# Fitting a nanobody to the helical face of BH2997

An oily protein surface is awkward to cover when charges interrupt it. Burying hydrophobic side chains pays, but taking water from a carboxylate is costly unless something replaces it. That was the problem on BH2997, from *Halalkalibacterium halodurans*, where a largely helical site mixed aromatic and aliphatic residues with two neighboring aspartates.

Target sequence: MDVSFVRDYINLVDHLSDALLLVDKTYEFIGMSAEEWGRLSSQEKRGYLQTMADDVIYALGAMQKVRVGESIISYEHQAQAIIVNSANDVAHVIRLK

Starting nanobody: QVQLQESGGGLVQAGGSLRLSCAASGTILRGYINGWYRQAPGKERELVASIGRFELAVYADSVKGRFTISRDNAKNTVYLQMNSLKPEDTAVYYCAVIIRKDFNSPDEVKYWGQGTQVTVSS

Predicted complex (target, then binder):
Amino acid sequence: MDVSFVRDYINLVDHLSDALLLVDKTYEFIGMSAEEWGRLSSQEKRGYLQTMADDVIYALGAMQKVRVGESIISYEHQAQAIIVNSANDVAHVIRLK
Amino acid sequence: QVQLQESGGGLVQAGGSLRLSCAASGTILRGYINGWYRQAPGKERELVASIGRFELAVYADSVKGRFTISRDNAKNTVYLQMNSLKPEDTAVYYCAVIIRKDFNSPDEVKYWGQGTQVTVSS
Repeated sequence: MDVSFVRDYINLVDHLSDALLLVDKTYEFIGMSAEEWGRLSSQEKRGYLQTMADDVIYALGAMQKVRVGESIISYEHQAQAIIVNSANDVAHVIRLK
Repeated sequence: QVQLQESGGGLVQAGGSLRLSCAASGTILRGYINGWYRQAPGKERELVASIGRFELAVYADSVKGRFTISRDNAKNTVYLQMNSLKPEDTAVYYCAVIIRKDFNSPDEVKYWGQGTQVTVSS
């Protein structure tokens, strides 16, 4: 996966962060209890999710699939998109273009 | 000066186990993505496993279920537990630290260890 512009990368991180907010039990992979996570403001949650999104994007640069909880995150070369497949068959599509 | 010191490599029979360690000085591993890469003779260096800042662990398909990456933040050390080793796991294994240049840029490996040889005999 190749990111040619700083602005494009910020948008990618932001879109993946939004999708990660919807991943069931994301707080466990951040190392928090549900109660701790629930007390955070939206801005605080976004900071943690952006850091996790950055970690996932790095891993996708070397691998086609990563698991976050019960969701699988993958890069689809033909679609030039990151796909977030949740355990409930809900997919989020994040287009790189 | 950042130094990454790998240890734990060696010769092992197929089906055996090894635990690689990478102790870091001059940097705090928890603040970065840490990785284990390997390079077999005549092949490109490939990612084997990585561990993120929130300890998200990612594995190459060829090692899933056999290898486990972990980090001990108190010892500033990252590990690779390698079980059920196969001859195709034979390679030099490198510890890597990914330094984020700024949070708007994609990162790359900033520091490499010197490597530790793993040889798996049949």

All structures and outcomes here came from computation, with no experimental measurement. Each variant was compared with the template, the best design up to that point. Residues are numbered sequentially along each chain, not by an antibody scheme.

## 1. L56I

The starting nanobody had no reliable docked position, so its CDR2 residue L56 had no assignable contacts. Predicted binding was essentially unaffected by L56I. The isoleucine version did not settle either, and the template stayed.

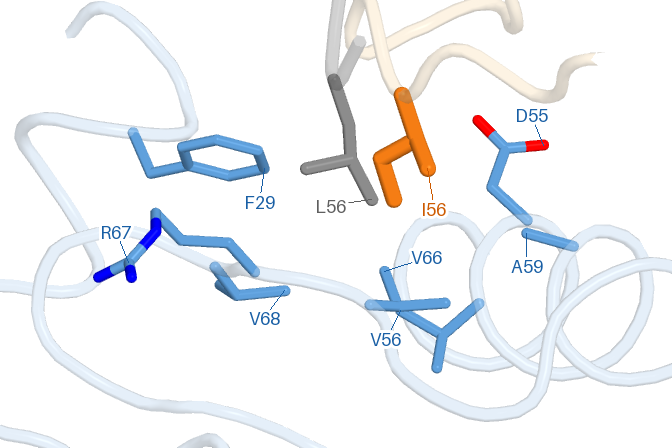
L56I near target F29, V56 and V66, with the old side chain gray, the new one orange and target residues blue. These views use one predicted model apiece and draw its polar contacts as dashes; the discussion ignores those that don't recur across predictions.

## 2. G52N/F54W/V58W

These swaps enlarged three CDR2 residues, none with known partners. The variant was a weaker predicted binder than the template. Its placement remained uncertain, and no single swap could be blamed.

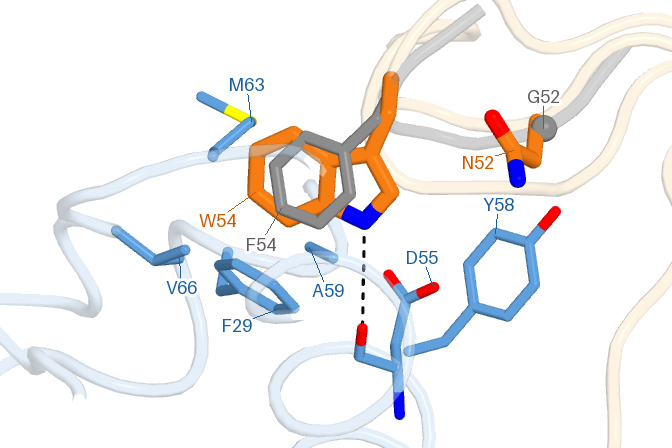
An overlay of F54W and G52N with target F29, D55 and Y58.

## 3. R53Y/F54L/F103M

This variant replaced an arginine and a phenylalanine in CDR2 and a phenylalanine in CDR3, all still without defined contacts. With these swaps, the nanobody was expected to bind worse. Again, no dependable complex emerged to explain why.

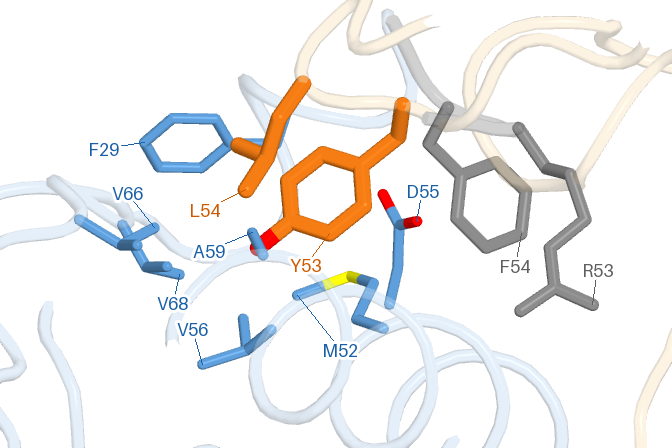
R53Y and F54L near target F29, M52 and D55.

## 4. R100N

CDR3 residue R100 likewise had no established partner. With asparagine there, predicted affinity was higher, and R100N became the template. The nanobody now docked convincingly, with N100 hydrogen-bonding to target Y9 and packing against both Y9 and Y58. A short, neutral amide probably fitted beside these tyrosines better than a long, charged chain.

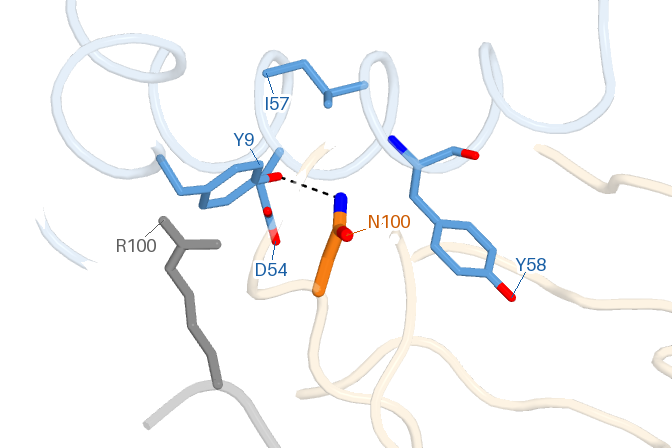
An overlay of R100N with target Y9, D54, I57 and Y58.

## 5. R53S

In CDR2, R53 lay against target T51, D54 and D55, formed salt bridges with both aspartates and made a backbone hydrogen bond to D55. Modelled binding was greatly diminished by serine. The complex lost its defined arrangement, probably because serine could not offset the two negative charges.

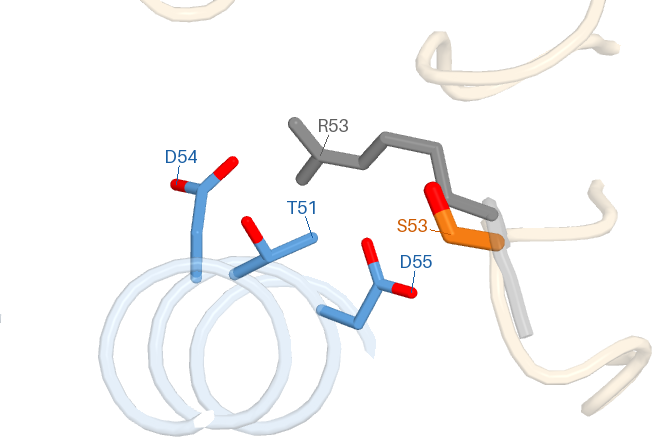
An overlay of R53S with target T51, D54 and D55.

## 6. A57I

The nanobody's A57, in CDR2, only grazed target M63. A57I was a stronger predicted binder and became the template. Isoleucine hardly touched M63 either, but elsewhere binder I33 gained packing on target D55, binder L56 met target V56, and framework Y37 hydrogen-bonded to target Y58. The benefit may have come indirectly, through how the nanobody sat.

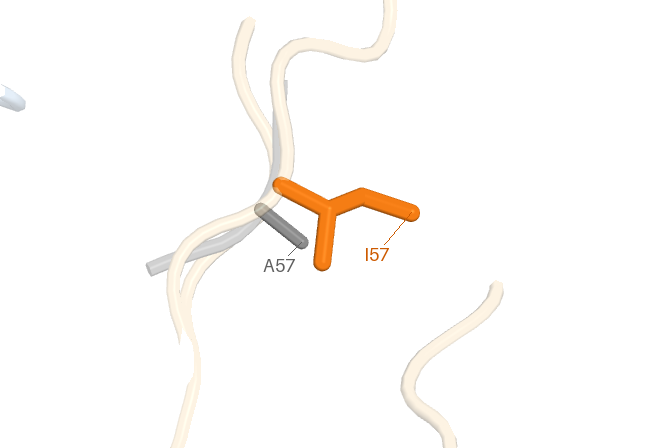
A57I, with no target residue near enough to be drawn.

## 7. N100L

Binder N100 hydrogen-bonded to target Y9 and rested against Y9 and Y58. With leucine in its place, the nanobody was expected to bind far worse. No reliable docking survived. Leucine is similar in size but has no polar group, suggesting that the amide's hydrogen bond mattered.

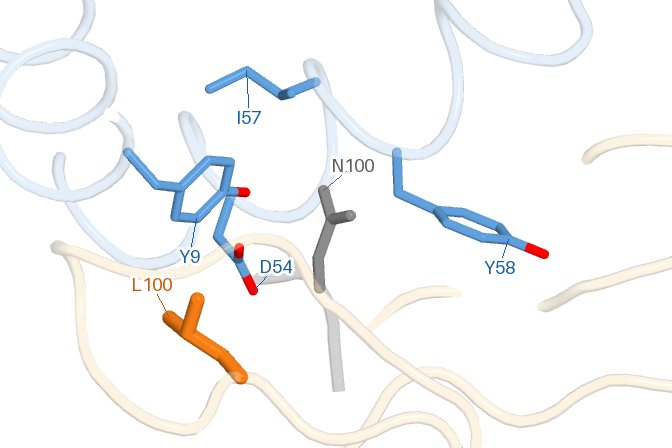
An overlay of N100L with target Y9, D54, I57 and Y58.

## 8. G52L/V58I/F103H

Binder G52 skimmed target D55, V58 packed against A59 and M63, and F103 nestled among L12, I57, Y75 and L96. Predicted affinity for the triple variant was much lower.

The nanobody shifted. Its L52 pressed on target D55 and Y58, its I58 added contact with Y58, and H103 left the hydrophobic cluster for target Q50 and D54. Binder K101 gained a salt bridge to D54, but N100 lost its bond to Y9. Crowding at 52 and polarity at 103 were both plausible causes, though neither was isolated.

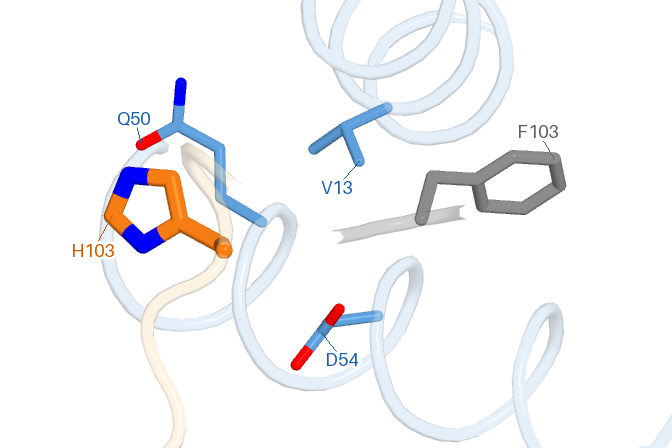
An overlay of F103H with target V13, Q50 and D54.

## 9. R53S

R53S returned on the template carrying A57I, where arginine still touched target T51 and paired with D54 and D55. Computed binding was sharply reduced. The nanobody again had no settled position, consistent with those salt bridges anchoring it.

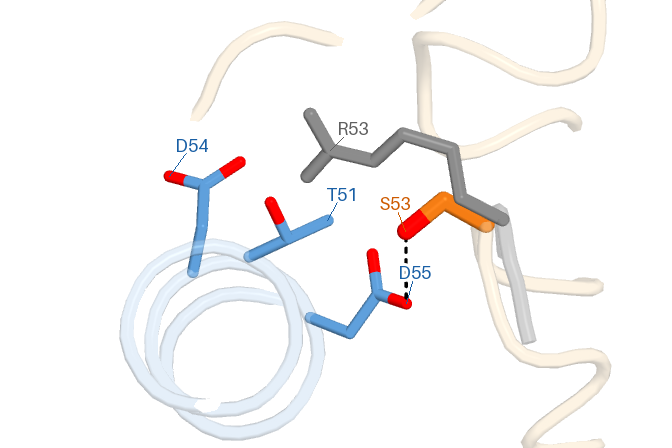
R53S beside target T51, D54 and D55.

## 10. N104L

CDR3 residue N104 had no consistent contact with the target. N104L was predicted to bind about as well as the template, which was retained. Leucine reached target Y75, but that added packing brought no clear benefit here.

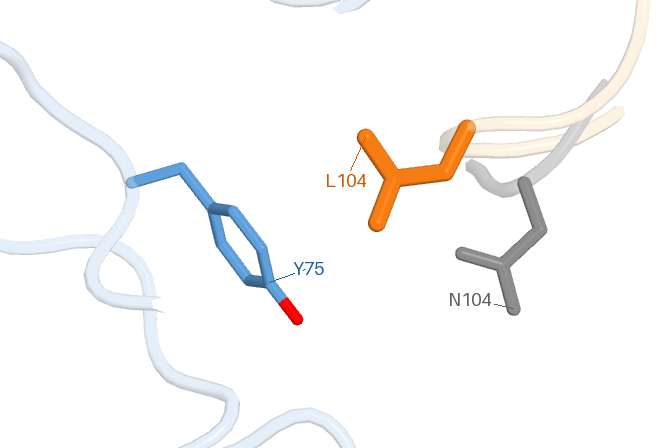
N104L beside target Y75.

## 11. I98L

Binder I98, in CDR3, leaned on target Y58. With leucine there, the nanobody was expected to bind much worse. L98 still touched Y58, while binder N100 lost its packing against target Y9. These small changes did not explain so large a drop, although isoleucine's branching near the backbone may have supported the loop.

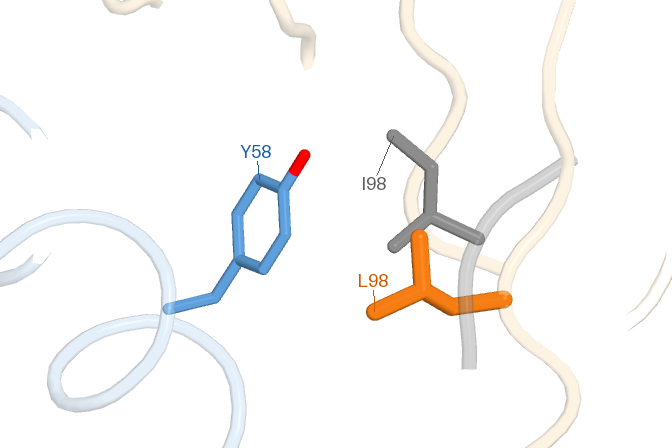
I98L beside target Y58.

## 12. G52S

Binder G52 made only glancing contact with target D55. Predicted affinity was lower with serine. S52 packed against D55 and hydrogen-bonded to it, and binder S50 and V58 gained contacts too. However, binder F54 lost target Y48, I33 lost D55, and Y37 lost its bond to Y58. Even a small side chain here apparently nudged its neighbors, outweighing the new hydrogen bonds.

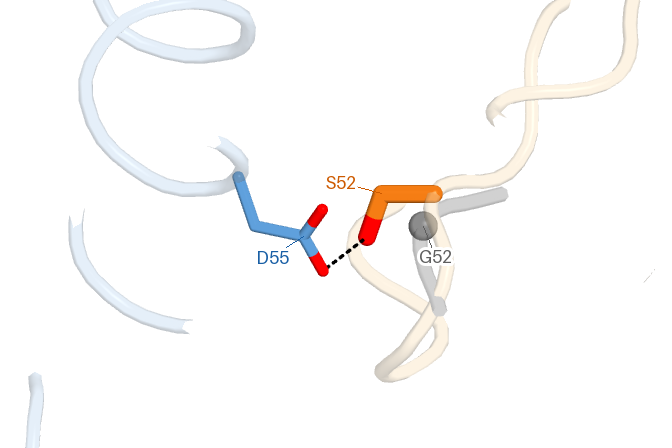
G52S beside target D55.

## 13. I57T/D102G/D107P

The nanobody's I57 brushed target M63, while in CDR3, D102 brushed F5 and Y9 and D107 lay against Y58. Modelled binding was enhanced by the three swaps, and all were carried forward.

Binder T57 and G102 remained peripheral, and P107 packed on target Y58. Binder S50 took over from Y37 in hydrogen-bonding to that tyrosine, while I33 lost its packing on D55 and N100 its packing on Y9. Shedding two negative charges near an acidic site may have helped, as may proline's rigidity, but the contributions could not be separated.

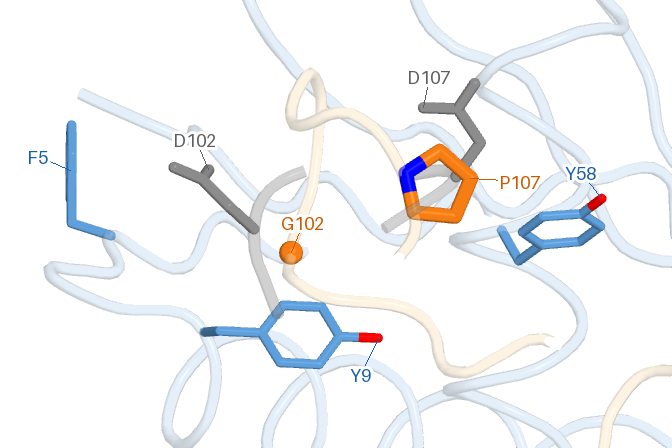
D107P and D102G with target F5, Y9 and Y58.

## 14. R53S

On the new template, binder R53 retained its contact with target T51 and its bridges to D54 and D55. R53S was a far weaker predicted binder. This time it stayed docked, with serine keeping the backbone bond to D55 and adding another hydrogen bond to it. Neither that nor extra CDR3 packing compensated, which pointed to a need for arginine's charge and reach.

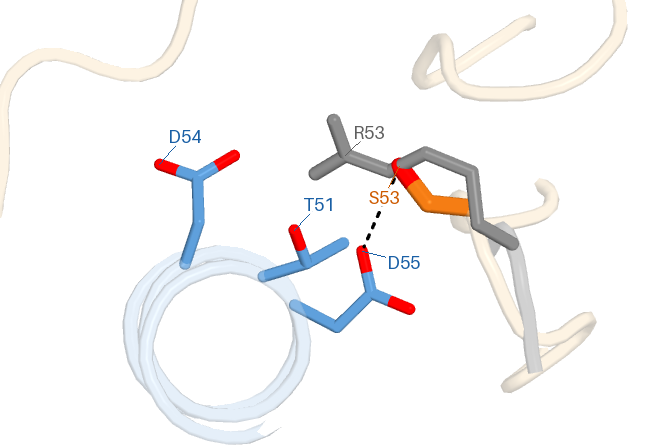
R53S with target T51, D54 and D55.

## 15. L56I

Binder L56 now sat against target V56, A59 and V66. With isoleucine, binding was expected to be much the same, so leucine stayed. I56 gave up A59 and picked up F29 and D55, suggesting that this mostly oily patch accepted either shape.

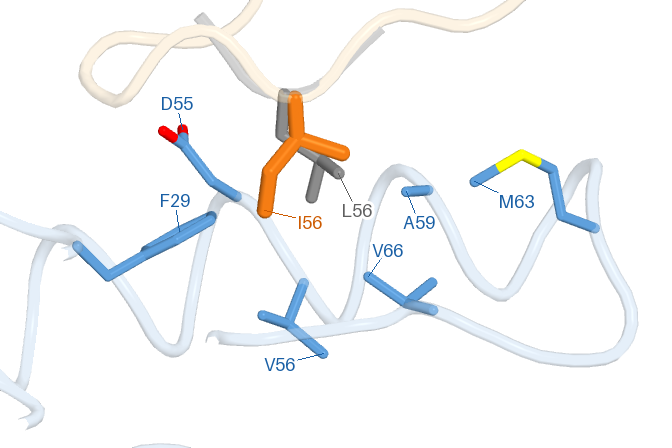
L56I among target F29, D55, V56, A59 and V66.

## 16. N104L

In this template, binder N104 just reached target Y75. Predicted affinity was higher with leucine, and the swap was kept. L104 packed against Y75, as it had in variant 10, so the contact alone did not explain the different result. The intervening swaps may have positioned CDR3 to make better use of it.

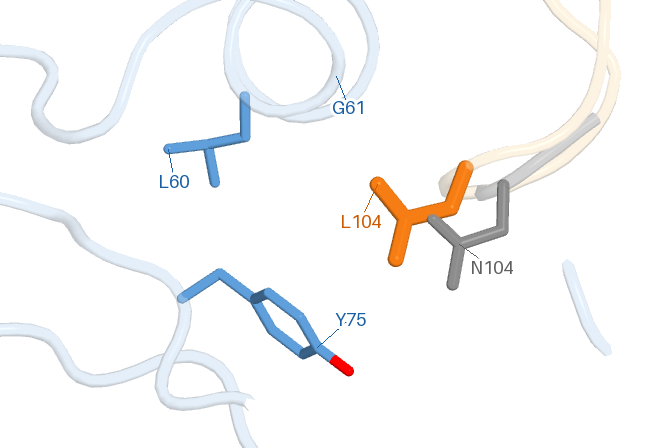
N104L near target L60, G61 and Y75.

## 17. N100R

Binder N100 still hydrogen-bonded to target Y9 and packed on Y58. Computed binding was severely diminished by restoring the original arginine. The nanobody no longer docked reliably despite its other changes, supporting the need for a compact polar residue here.

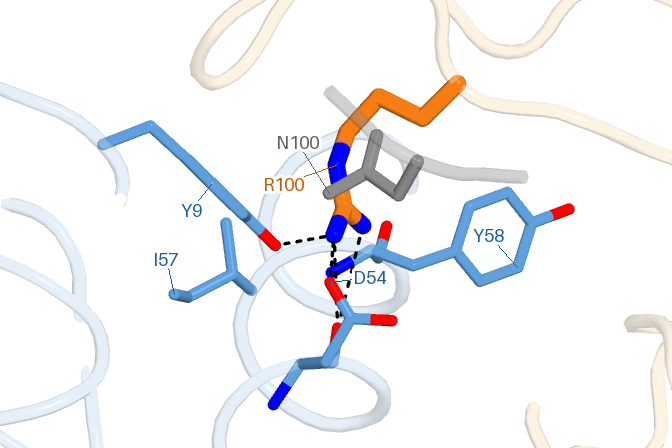
N100R with target Y9, D54, I57 and Y58.

## 18. S50I

CDR2 residue S50 touched target Y58 and hydrogen-bonded to it. S50I was a much weaker predicted binder than the template. It had no well-defined placement, probably because isoleucine both removed the hydroxyl and crowded the tyrosine.

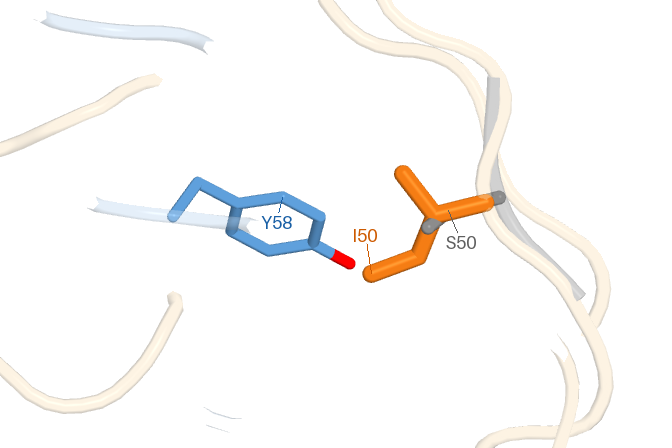
An overlay of S50I with target Y58.

## What the target wants

The best design was variant 16, carrying A57T/R100N/D102G/N104L/D107P relative to the start. It was predicted to bind far better than the starting nanobody, with a confidently modelled interface.

Final sequence: QVQLQESGGGLVQAGGSLRLSCAASGTILRGYINGWYRQAPGKERELVASIGRFELTVYADSVKGRFTISRDNAKNTVYLQMNSLKPEDTAVYYCAVIINKGFLSPPEVKYWGQGTQVTVSS

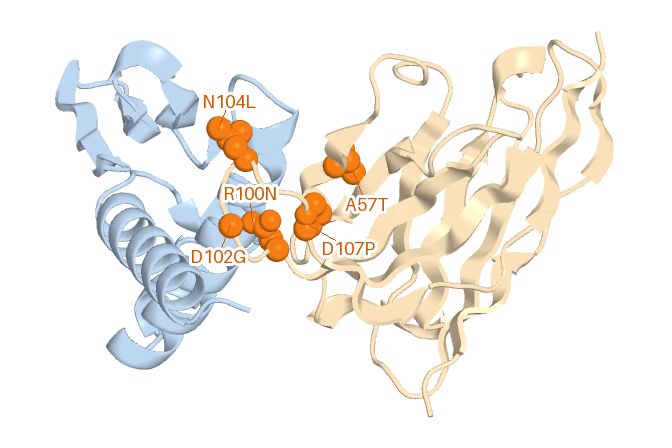
The final complex, with the target pale blue, the nanobody pale orange and side chains that differ from the start as orange spheres.

The predictions favored three polar anchors on the binder: R53 against target D54 and D55, N100 bonding to target Y9, and S50 bonding to target Y58. That last tyrosine was a hub, also contacted by binder I33, N100 and P107.

Around these anchors, the models favored hydrophobic packing. Binder F54 covered target F29, I30, Y48, T51 and M52, while F103 met L12, I57, L60, Y75 and L96. Both phenylalanines looked worth keeping, though neither was swapped alone. Binder V58 rested on target A59 and M63, and position 56 accepted leucine or isoleucine. Leucine at 104 helped only once T57, G102 and P107 were present.

The predictions argued against removing the charge at binder position 53, putting leucine or arginine at 100, enlarging S50 to isoleucine, giving G52 a side chain, or trading I98 for leucine. They favored charge against the aspartates, compact hydrogen-bonding groups beside target Y9 and Y58, and oily side chains on the surrounding patches.